# A nanobody on the surface of a YcfA family protein

The surface this nanobody covers is made of two helices and their neighboring loops, with hydrophobic side chains lying among lysines and a few acidic residues. It belongs to a bacterial YcfA family protein, of which the sequence here may be one domain.

Target: MIGYKMTAKEIEKILKADGWYFVTAKGSHNQYKHTVKSGKVTVPNHKGDIPIGTVKAILKQAGLK

Starting nanobody: QVQLQESGGGLVQAGDSLRLSCTTSGSTIRIWLSGWFRQAPGEEREFGASINSGGRLNYADSVKGRFTISRDNAKNTVYLQMNSLKAEDTAVYYCAALIDDLLDEDNIRLYWGQGTQVTVSS

The two are predicted to dock like this:
Amino acid sequence: MIGYKMTAKEIEKILKADGWYFVTAKGSHNQYKHTVKSGKVTVPNHKGDIPIGTVKAILKQAGLK
Amino acid sequence: QVQLQESGGGLVQAGDSLRLSCTTSGSTIRIWLSGWFRQAPGEEREFGASINSGGRLNYADSVKGRFTISRDNAKNTVYLQMNSLKAEDTAVYYCAALIDDLLDEDNIRLYWGQGTQVTVSS
Repeated sequence: MIGYKMTAKEIEKILKADGWYFVTAKGSHNQYKHTVKSGKVTVPNHKGDIPIGTVKAILKQAGLK
Repeated sequence: QVQLQESGGGLVQAGDSLRLSCTTSGSTIRIWLSGWFRQAPGEEREFGASINSGGRLNYADSVKGRFTISRDNAKNTVYLQMNSLKAEDTAVYYCAALIDDLLDEDNIRLYWGQGTQVTVSS
């Protein structure tokens, strides 16, 4: 499968693969924490593509980029 | 273009082992996270195992102690060693990688392989 724009579901797969787990929904966003990493990661909970700037911010929060 | 190719799937008996491979092709890329997901018929694709750029491993509870992920950076290849296979492990196994195209710094994406079938008969 060739690369494409990311959806919230794909971002959540990346987060789960890196060890983040869902904690709660707050408004239009889902919040995640990690068993050993500090802080939290917030992902929009709407369907459809996530803008690349938001994708990069989420990955940075997760320490992946 | 970036491509991921799985190999190593097949039909085995319960209790057997299999080793899956995923080779990433493409030039001028940076791989941040690699992993394996699997999808049984009628189910959503579920996480199995991962290795990040720093070497940290993560496993789903359903495979801990039986599956091992590893990486050969010289070959751009990630492996999934699957031991003590059960009928419940029957699925299409997809490798996935979070990859940054170094020629386009705004182009980070999640790439997927085409999948390799693993069937475990009892």

All the structures and binding outcomes that follow come from computation, and none has been measured. Numbering runs sequentially along each chain, not by an antibody scheme. Each step substitutes a pair of nanobody residues in the working design, the best so far, and only a predicted improvement is carried forward. Because substitutions come in pairs, their separate effects can only be inferred.

## The helices and flanking loops

Step 1 is R56Y/L98I. In CDR2, R56 hydrogen-bonds to target H34 and sits near the like charge of target K37; in CDR3, L98 rests on target I14 and L59. Interaction is predicted to be disfavored, and no reliable pose emerges. Isoleucine branches closer to the backbone and may fit those helix residues less well, though the tyrosine could also be responsible.

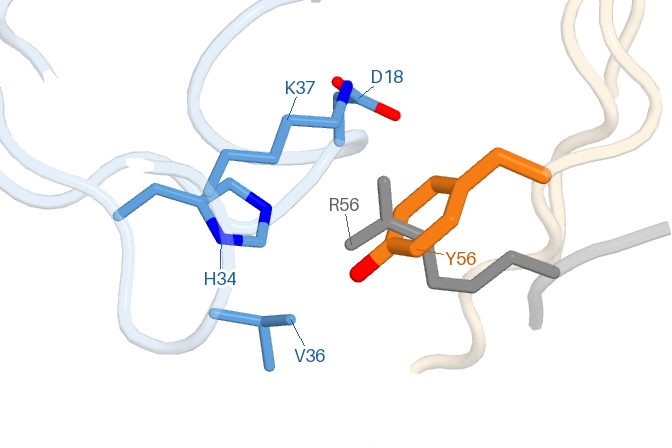
R56Y beside target D18, H34 and K37, with the old side chain gray, the new one orange and target residues blue. These views use one predicted model apiece and draw its polar contacts as dashes; the text goes by what most predictions agree on, which may be fewer bonds.

Step 2 is W32L/L110W. W32 in CDR1 lies against target L64 and K65, and L110 in CDR3 against target E10 and I14. The pair appears to boost predicted binding greatly and becomes the working design. L32 only grazes target L64, W110 covers target I14, and nanobody L33 and N52 now reach target D18. Moving bulk from CDR1 to CDR3 may let the nanobody settle more closely against the helix.

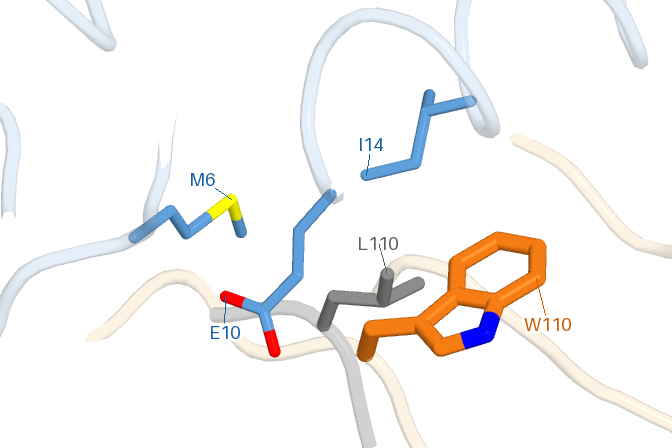
L110W with target M6, E10 and I14.

Step 3 is R30L/N58G. R30 in CDR1 sits near target K65, another positive charge. N58 in CDR2 hydrogen-bonds to the backbone of target K16 and A17 and touches target D18. Next to the working design, the variant is predicted to bind far worse, with no dependable pose. Glycine has no amide side chain to grip that backbone, which is the likelier cause.

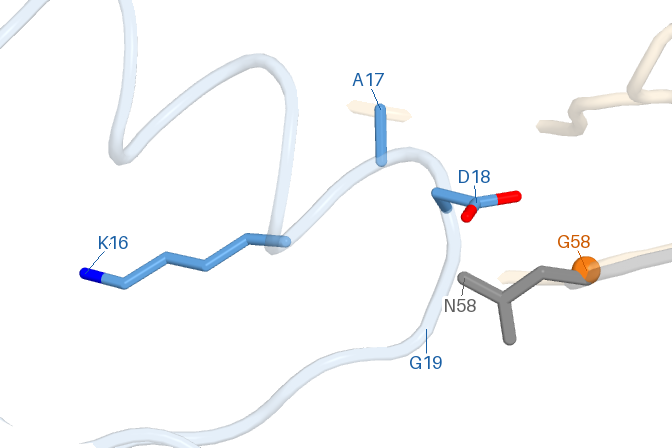
N58G laid onto the earlier pose, near target K16, A17, D18 and G19.

Step 4 is L33A/R109P. L33 in CDR1 leans on target D18, and R109 in CDR3 on target Y4. All told, modelled binding is much weaker, and the nanobody cannot be placed with confidence. Alanine may leave a gap, while proline may bend CDR3 out of shape.

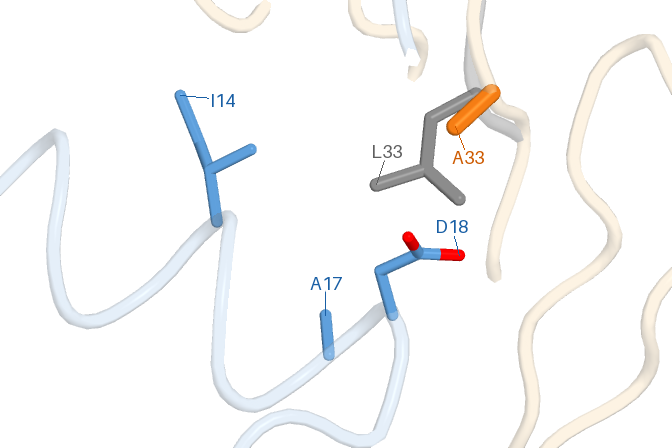
L33A laid onto the earlier pose, near target I14, A17 and D18.

Step 5 is N52L/D106P. N52 in CDR2 hydrogen-bonds to target D18, while D106 in CDR3 touches target I52 and forms a salt bridge with target K56. The prediction is for greatly weakened binding, again without a trustworthy pose. Neither new side chain can hydrogen-bond, so both charged target residues probably lose a partner.

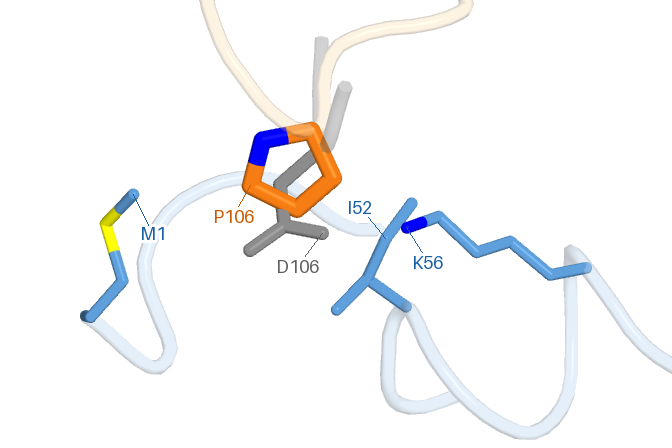
D106P laid onto the earlier pose, near target M1, I52 and K56.

## Around the target's lysines

Step 6 is R30T/R56N. Both arginines face positive charges, R30 near target K65 and R56 against target K37. Interaction is expected to be essentially unaffected, so the working design stays. T30 makes no lasting contact, and N56 just brushes target K37. Neither arginine seems essential, and removing like charges is not enough here to bring a gain.

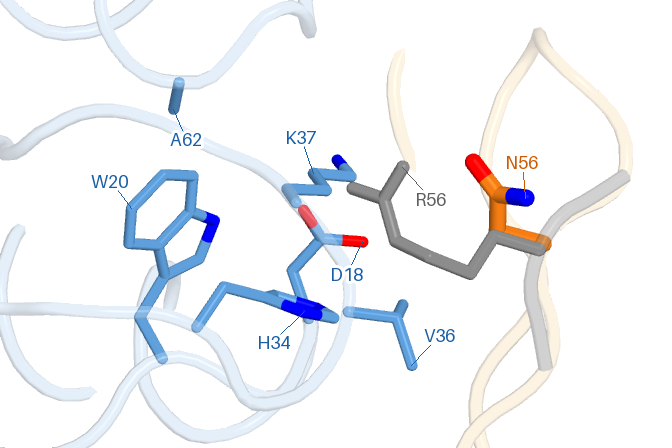
R56N with target D18, H34 and K37.

Step 7 is D104S/I108Y, both in CDR3. D104 has no stable contact, while I108 sits against target K56, L59 and K65. The pair appears to compromise predicted binding. S104 stays free, and Y108 adds contact with target I52 and a hydrogen bond to target K65, but nanobody D100 loses its salt bridge to that lysine. The larger ring may gain its contacts at its neighbors' expense.

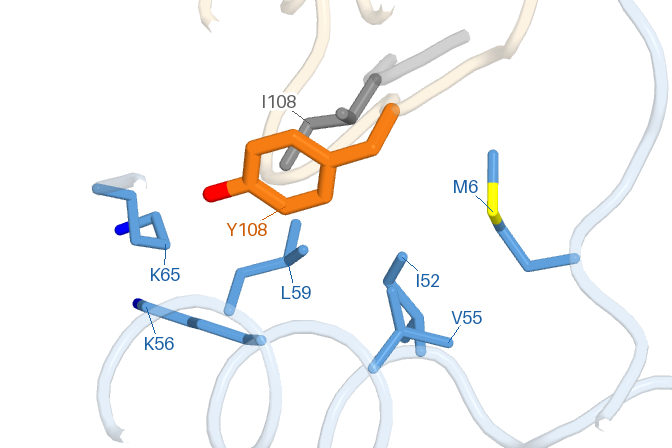
I108Y with target I52, K56, L59 and K65.

Step 8 is D106N/Y111K, again in CDR3. D106 touches target I52 and pairs with target K56; Y111 has no consistent contact. The variant is predicted to bind better than the working design and replaces it. N106 keeps the contact with target I52 and hydrogen-bonds to target K56, whose salt bridge passes to nanobody E105. Nanobody N107 gains a hydrogen bond and packing with target Y4, while K111 remains unengaged. A neutral amide may allow the loop to share out its polar contacts more effectively.

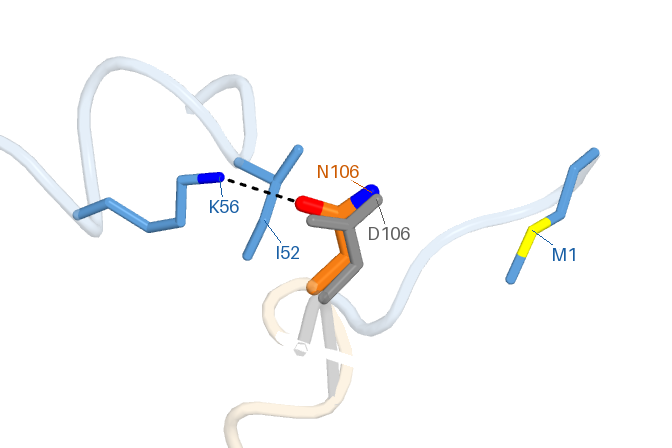
D106N with target M1, I52 and K56.

Step 9 is L98T/N106W. L98 spans target I14 and L59, and N106 meets target I52 and K56. Overall, the variant is computed to bind much more weakly. T98 reaches only target I14. W106 spreads across target Y4, I52, K56 and K65, but the E105 salt bridge and N107 hydrogen bond disappear. Broad contact apparently cannot make up for lost polar bonds and thinner hydrophobic packing.

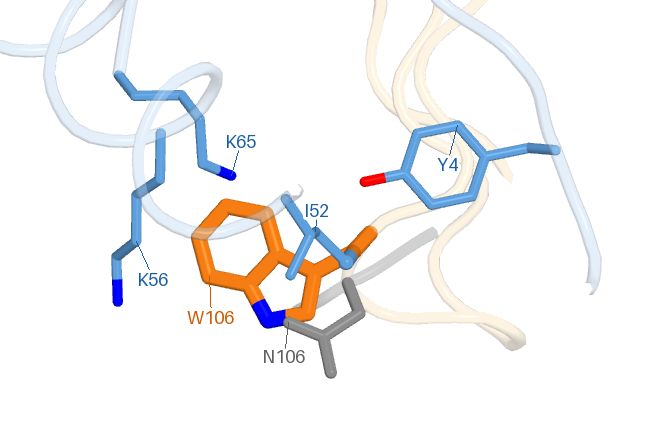
N106W with target Y4, I52, K56 and K65.

Step 10 is R56G/E105D. R56 now forms a salt bridge with target D18 but still presses on target K37, and E105 pairs with target K56. Predicted binding improves, making this the working design. G56 has no persistent contact, D105 keeps the salt bridge, and nanobody N58 extends to target G19. Since asparagine at 56 brought no gain in step 6, charge relief alone is an unlikely explanation; glycine's small size or the shorter acid may matter.

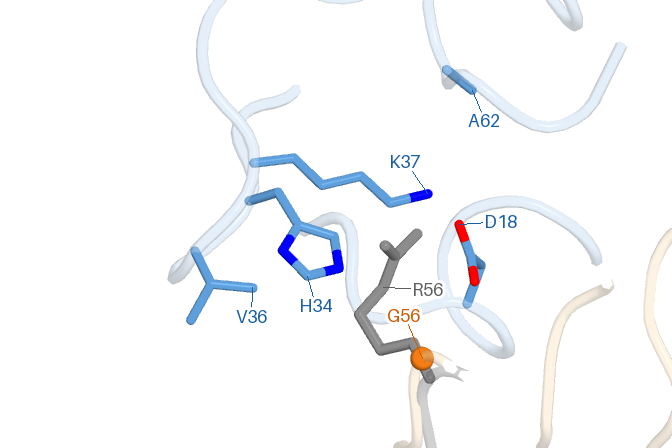
R56G with target D18, H34 and K37.

## The contacts near target D18 and Y4

Step 11 is L33V/N107V. L33 lies against target D18 and N107 against target Y4. Interaction is predicted to be strongly disfavored, and no convincing pose is found. Valine shortens the reach at 33, as alanine did, and removes an amide at 107; either could be costly.

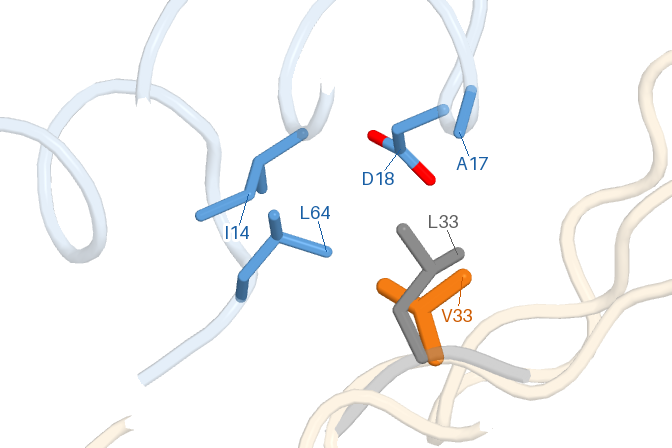
L33V with target I14, A17, D18 and L64.

Step 12 is S53Y/D104I. S53 in CDR2 skims target L64, and D104 now hydrogen-bonds to target Y4. In the model, the pair appears to compromise binding. Neither new residue holds a contact, and nanobody I108 slips off target I52. The lost hydrogen bond is a plausible cause, with the added bulk offering nothing in return.

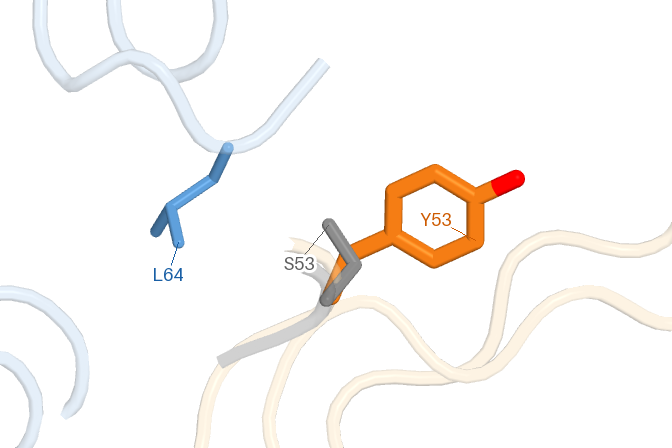
S53Y near target L64.

Step 13 is S50L/N107F. S50 in CDR2 hydrogen-bonds to the backbone of target A17, and N107 rests on target Y4. Compared with the working design, the variant is expected to bind far worse, and its placement is uncertain. Both changes trade small polar groups for larger hydrophobic ones, which may crowd the interface and must forfeit the serine's bond.

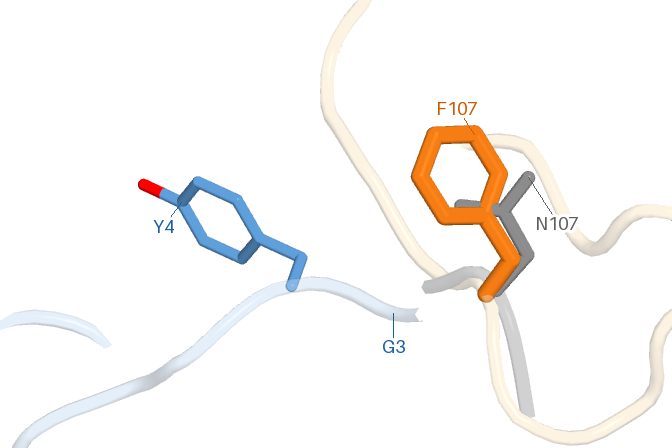
N107F with target G3 and Y4.

## CDR3 beside target I52 and L59

Step 14 is N107P/I108T. N107 contacts target Y4, and I108 bridges target I52, L59 and K65. Taken together, the substitutions give much weaker predicted binding. P107 merely grazes target I52, and T108 keeps only target L59. Nanobody L98 also leaves target L59, and N106 loses its hydrogen bond, suggesting that the disturbance spreads through CDR3.

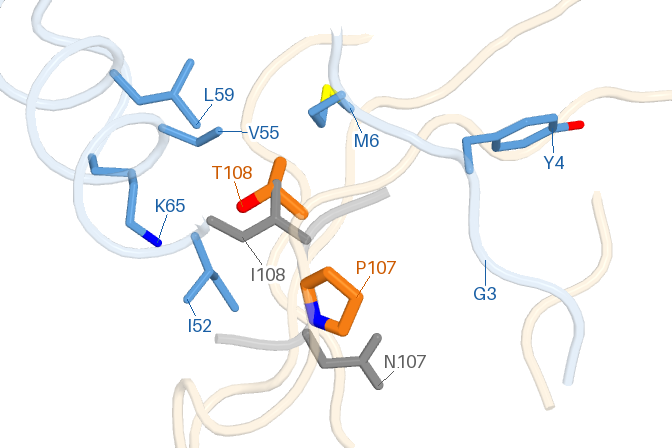
N107P/I108T with target Y4, I52, L59 and K65.

Step 15 is D104S/I108V. D104 bonds to target Y4, and I108 again covers target I52, L59 and K65. The computed result is weakened binding. S104 makes no stable contact, V108 falls short of target I52, and the D105 salt bridge goes. Isoleucine may be the best-fitting size, although D104S accompanies both the tyrosine and the valine and could share the blame.

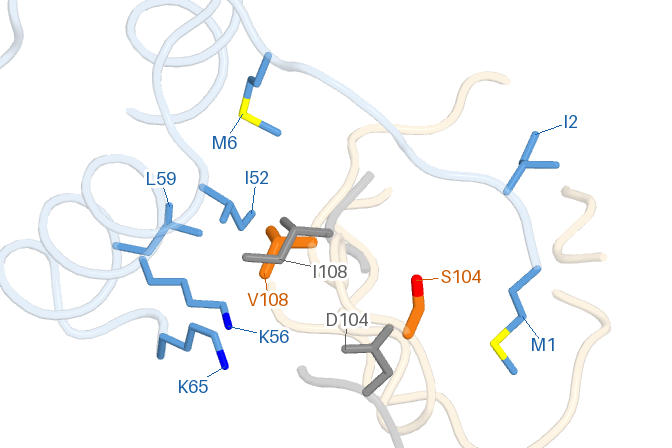
D104S/I108V with target I52, K56, L59 and K65.

Step 16 is L33Y/N107V, replacing the residues that rest on target D18 and Y4, respectively. The model strongly disfavors the interaction, and the pose shifts. Y33 hydrogen-bonds to target D18 and K37 and touches target G63 and L64, while V107 loses contact. Nanobody S50 and N52 give up their bonds to target A17 and D18, so the tyrosine may be prying CDR2 from its seat.

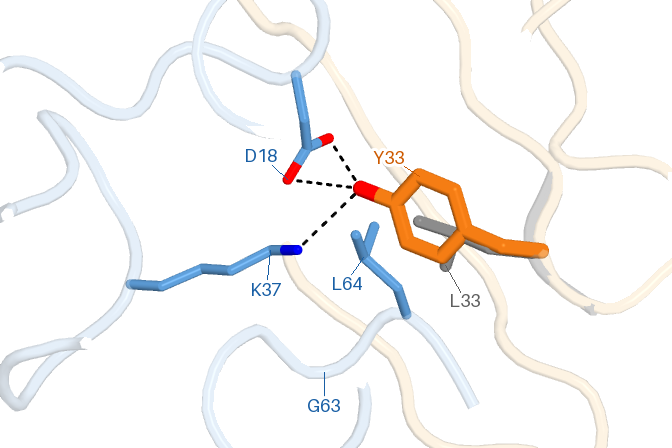
L33Y with target D18, K37, G63 and L64, the old binder laid onto the new pose.

Step 17 is D105A/N106Q. D105 forms the salt bridge to target K56, while N106 hydrogen-bonds to that lysine and touches target I52. The pair appears to reduce predicted binding. A105 bonds to target K56 only through backbone, and Q106 makes glancing contact with target M1, Y4 and I52. Losing both side-chain links to the lysine probably explains the decline.

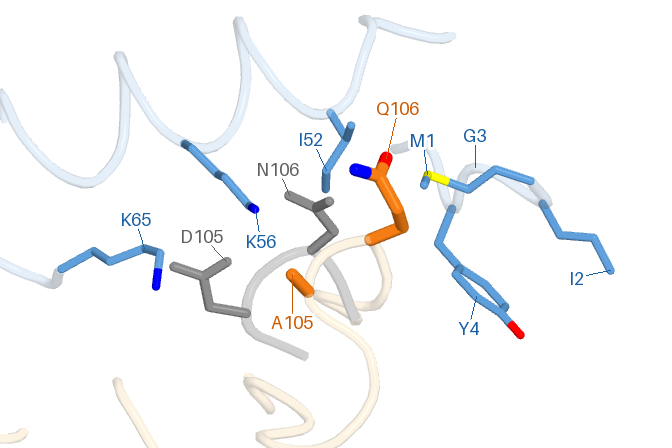
D105A/N106Q with target Y4, I52 and K56.

## CDR1, CDR2 and the target's termini

Step 18 is S50M/N107R. S50 bonds to the backbone of target A17, and N107 lies on target Y4. Against the working design, the variant is modelled as binding worse. M50 touches target A17 without the hydrogen bond, R107 both contacts and hydrogen-bonds to target Y4, and nanobody L98 loses target L59. The new bond seemingly does not offset those losses.

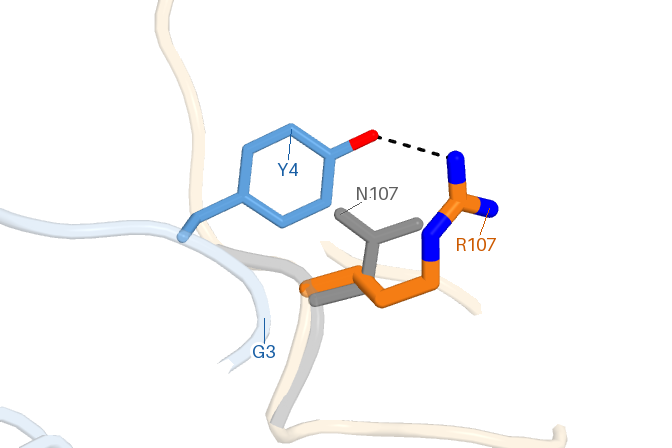
N107R with target G3 and Y4.

Step 19 is R30T/L32Y. R30 is near target K65, and L32 now rests against it. On balance, the variant is predicted to bind more weakly. T30 has no lasting contact, and Y32 covers target L59, L64 and K65, while nanobody I108 loses target K65 and N107 loses target Y4. R30T was tolerated in step 6, so suspicion falls on the ring, which may crowd CDR3.

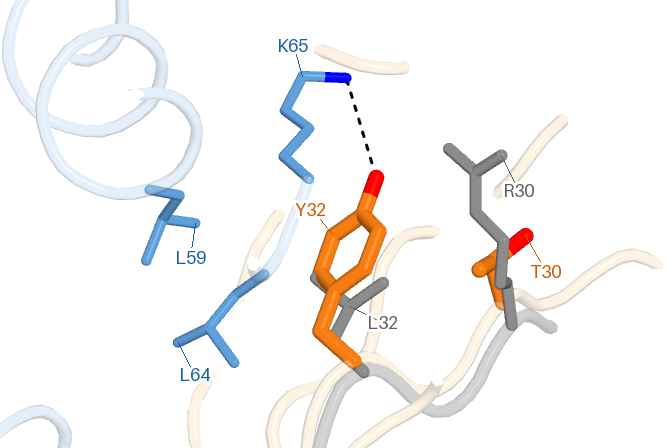
R30T/L32Y with target L59, L64 and K65.

## The whole interface

The best design is the one from step 10, carrying W32L/R56G/E105D/D106N/L110W/Y111K. It is predicted to bind far better than the start, with a confidently modelled interface.

Final nanobody: QVQLQESGGGLVQAGDSLRLSCTTSGSTIRILLSGWFRQAPGEEREFGASINSGGGLNYADSVKGRFTISRDNAKNTVYLQMNSLKAEDTAVYYCAALIDDLLDDNNIRWKWGQGTQVTVSS

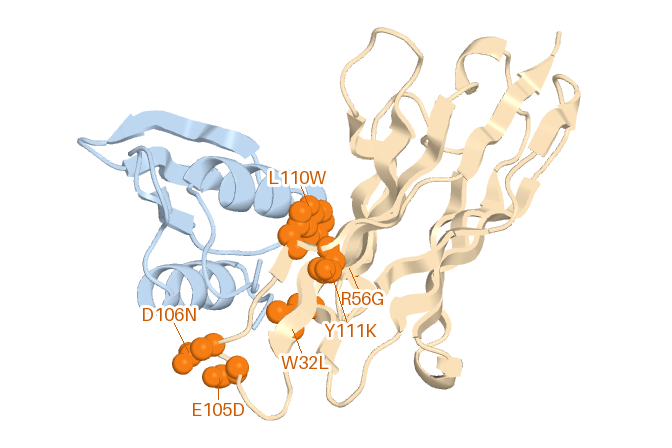
The final complex, with the target pale blue, the nanobody pale orange and the side chains that differ from the start as orange spheres.

The predictions favor closely fitted hydrophobic side chains on the helices: nanobody L98 across target I14 and L59, W110 on target I14, and I108 against target I52, L59 and K65. In CDR1 they favor leucine at both 32 and 33.

Around these, they favor short polar residues. Nanobody S50 and N58 bond to the target backbone at K16 and A17, and N52 to target D18. Nanobody D105 and N106 hold target K56, D100 pairs with target K65, and D104 and N107 meet target Y4. Position 56 needs no target contact, and glycine serves there.

The predictions argue against aromatic rings at nanobody positions 32, 33, 106 and 108, smaller side chains at 33, 98 and 108, proline in this stretch of CDR3, and hydrophobic replacements for the polar contacts, though each was seen only alongside another change. On this surface, a larger side chain often touches more of the target while its neighbors lose their hold.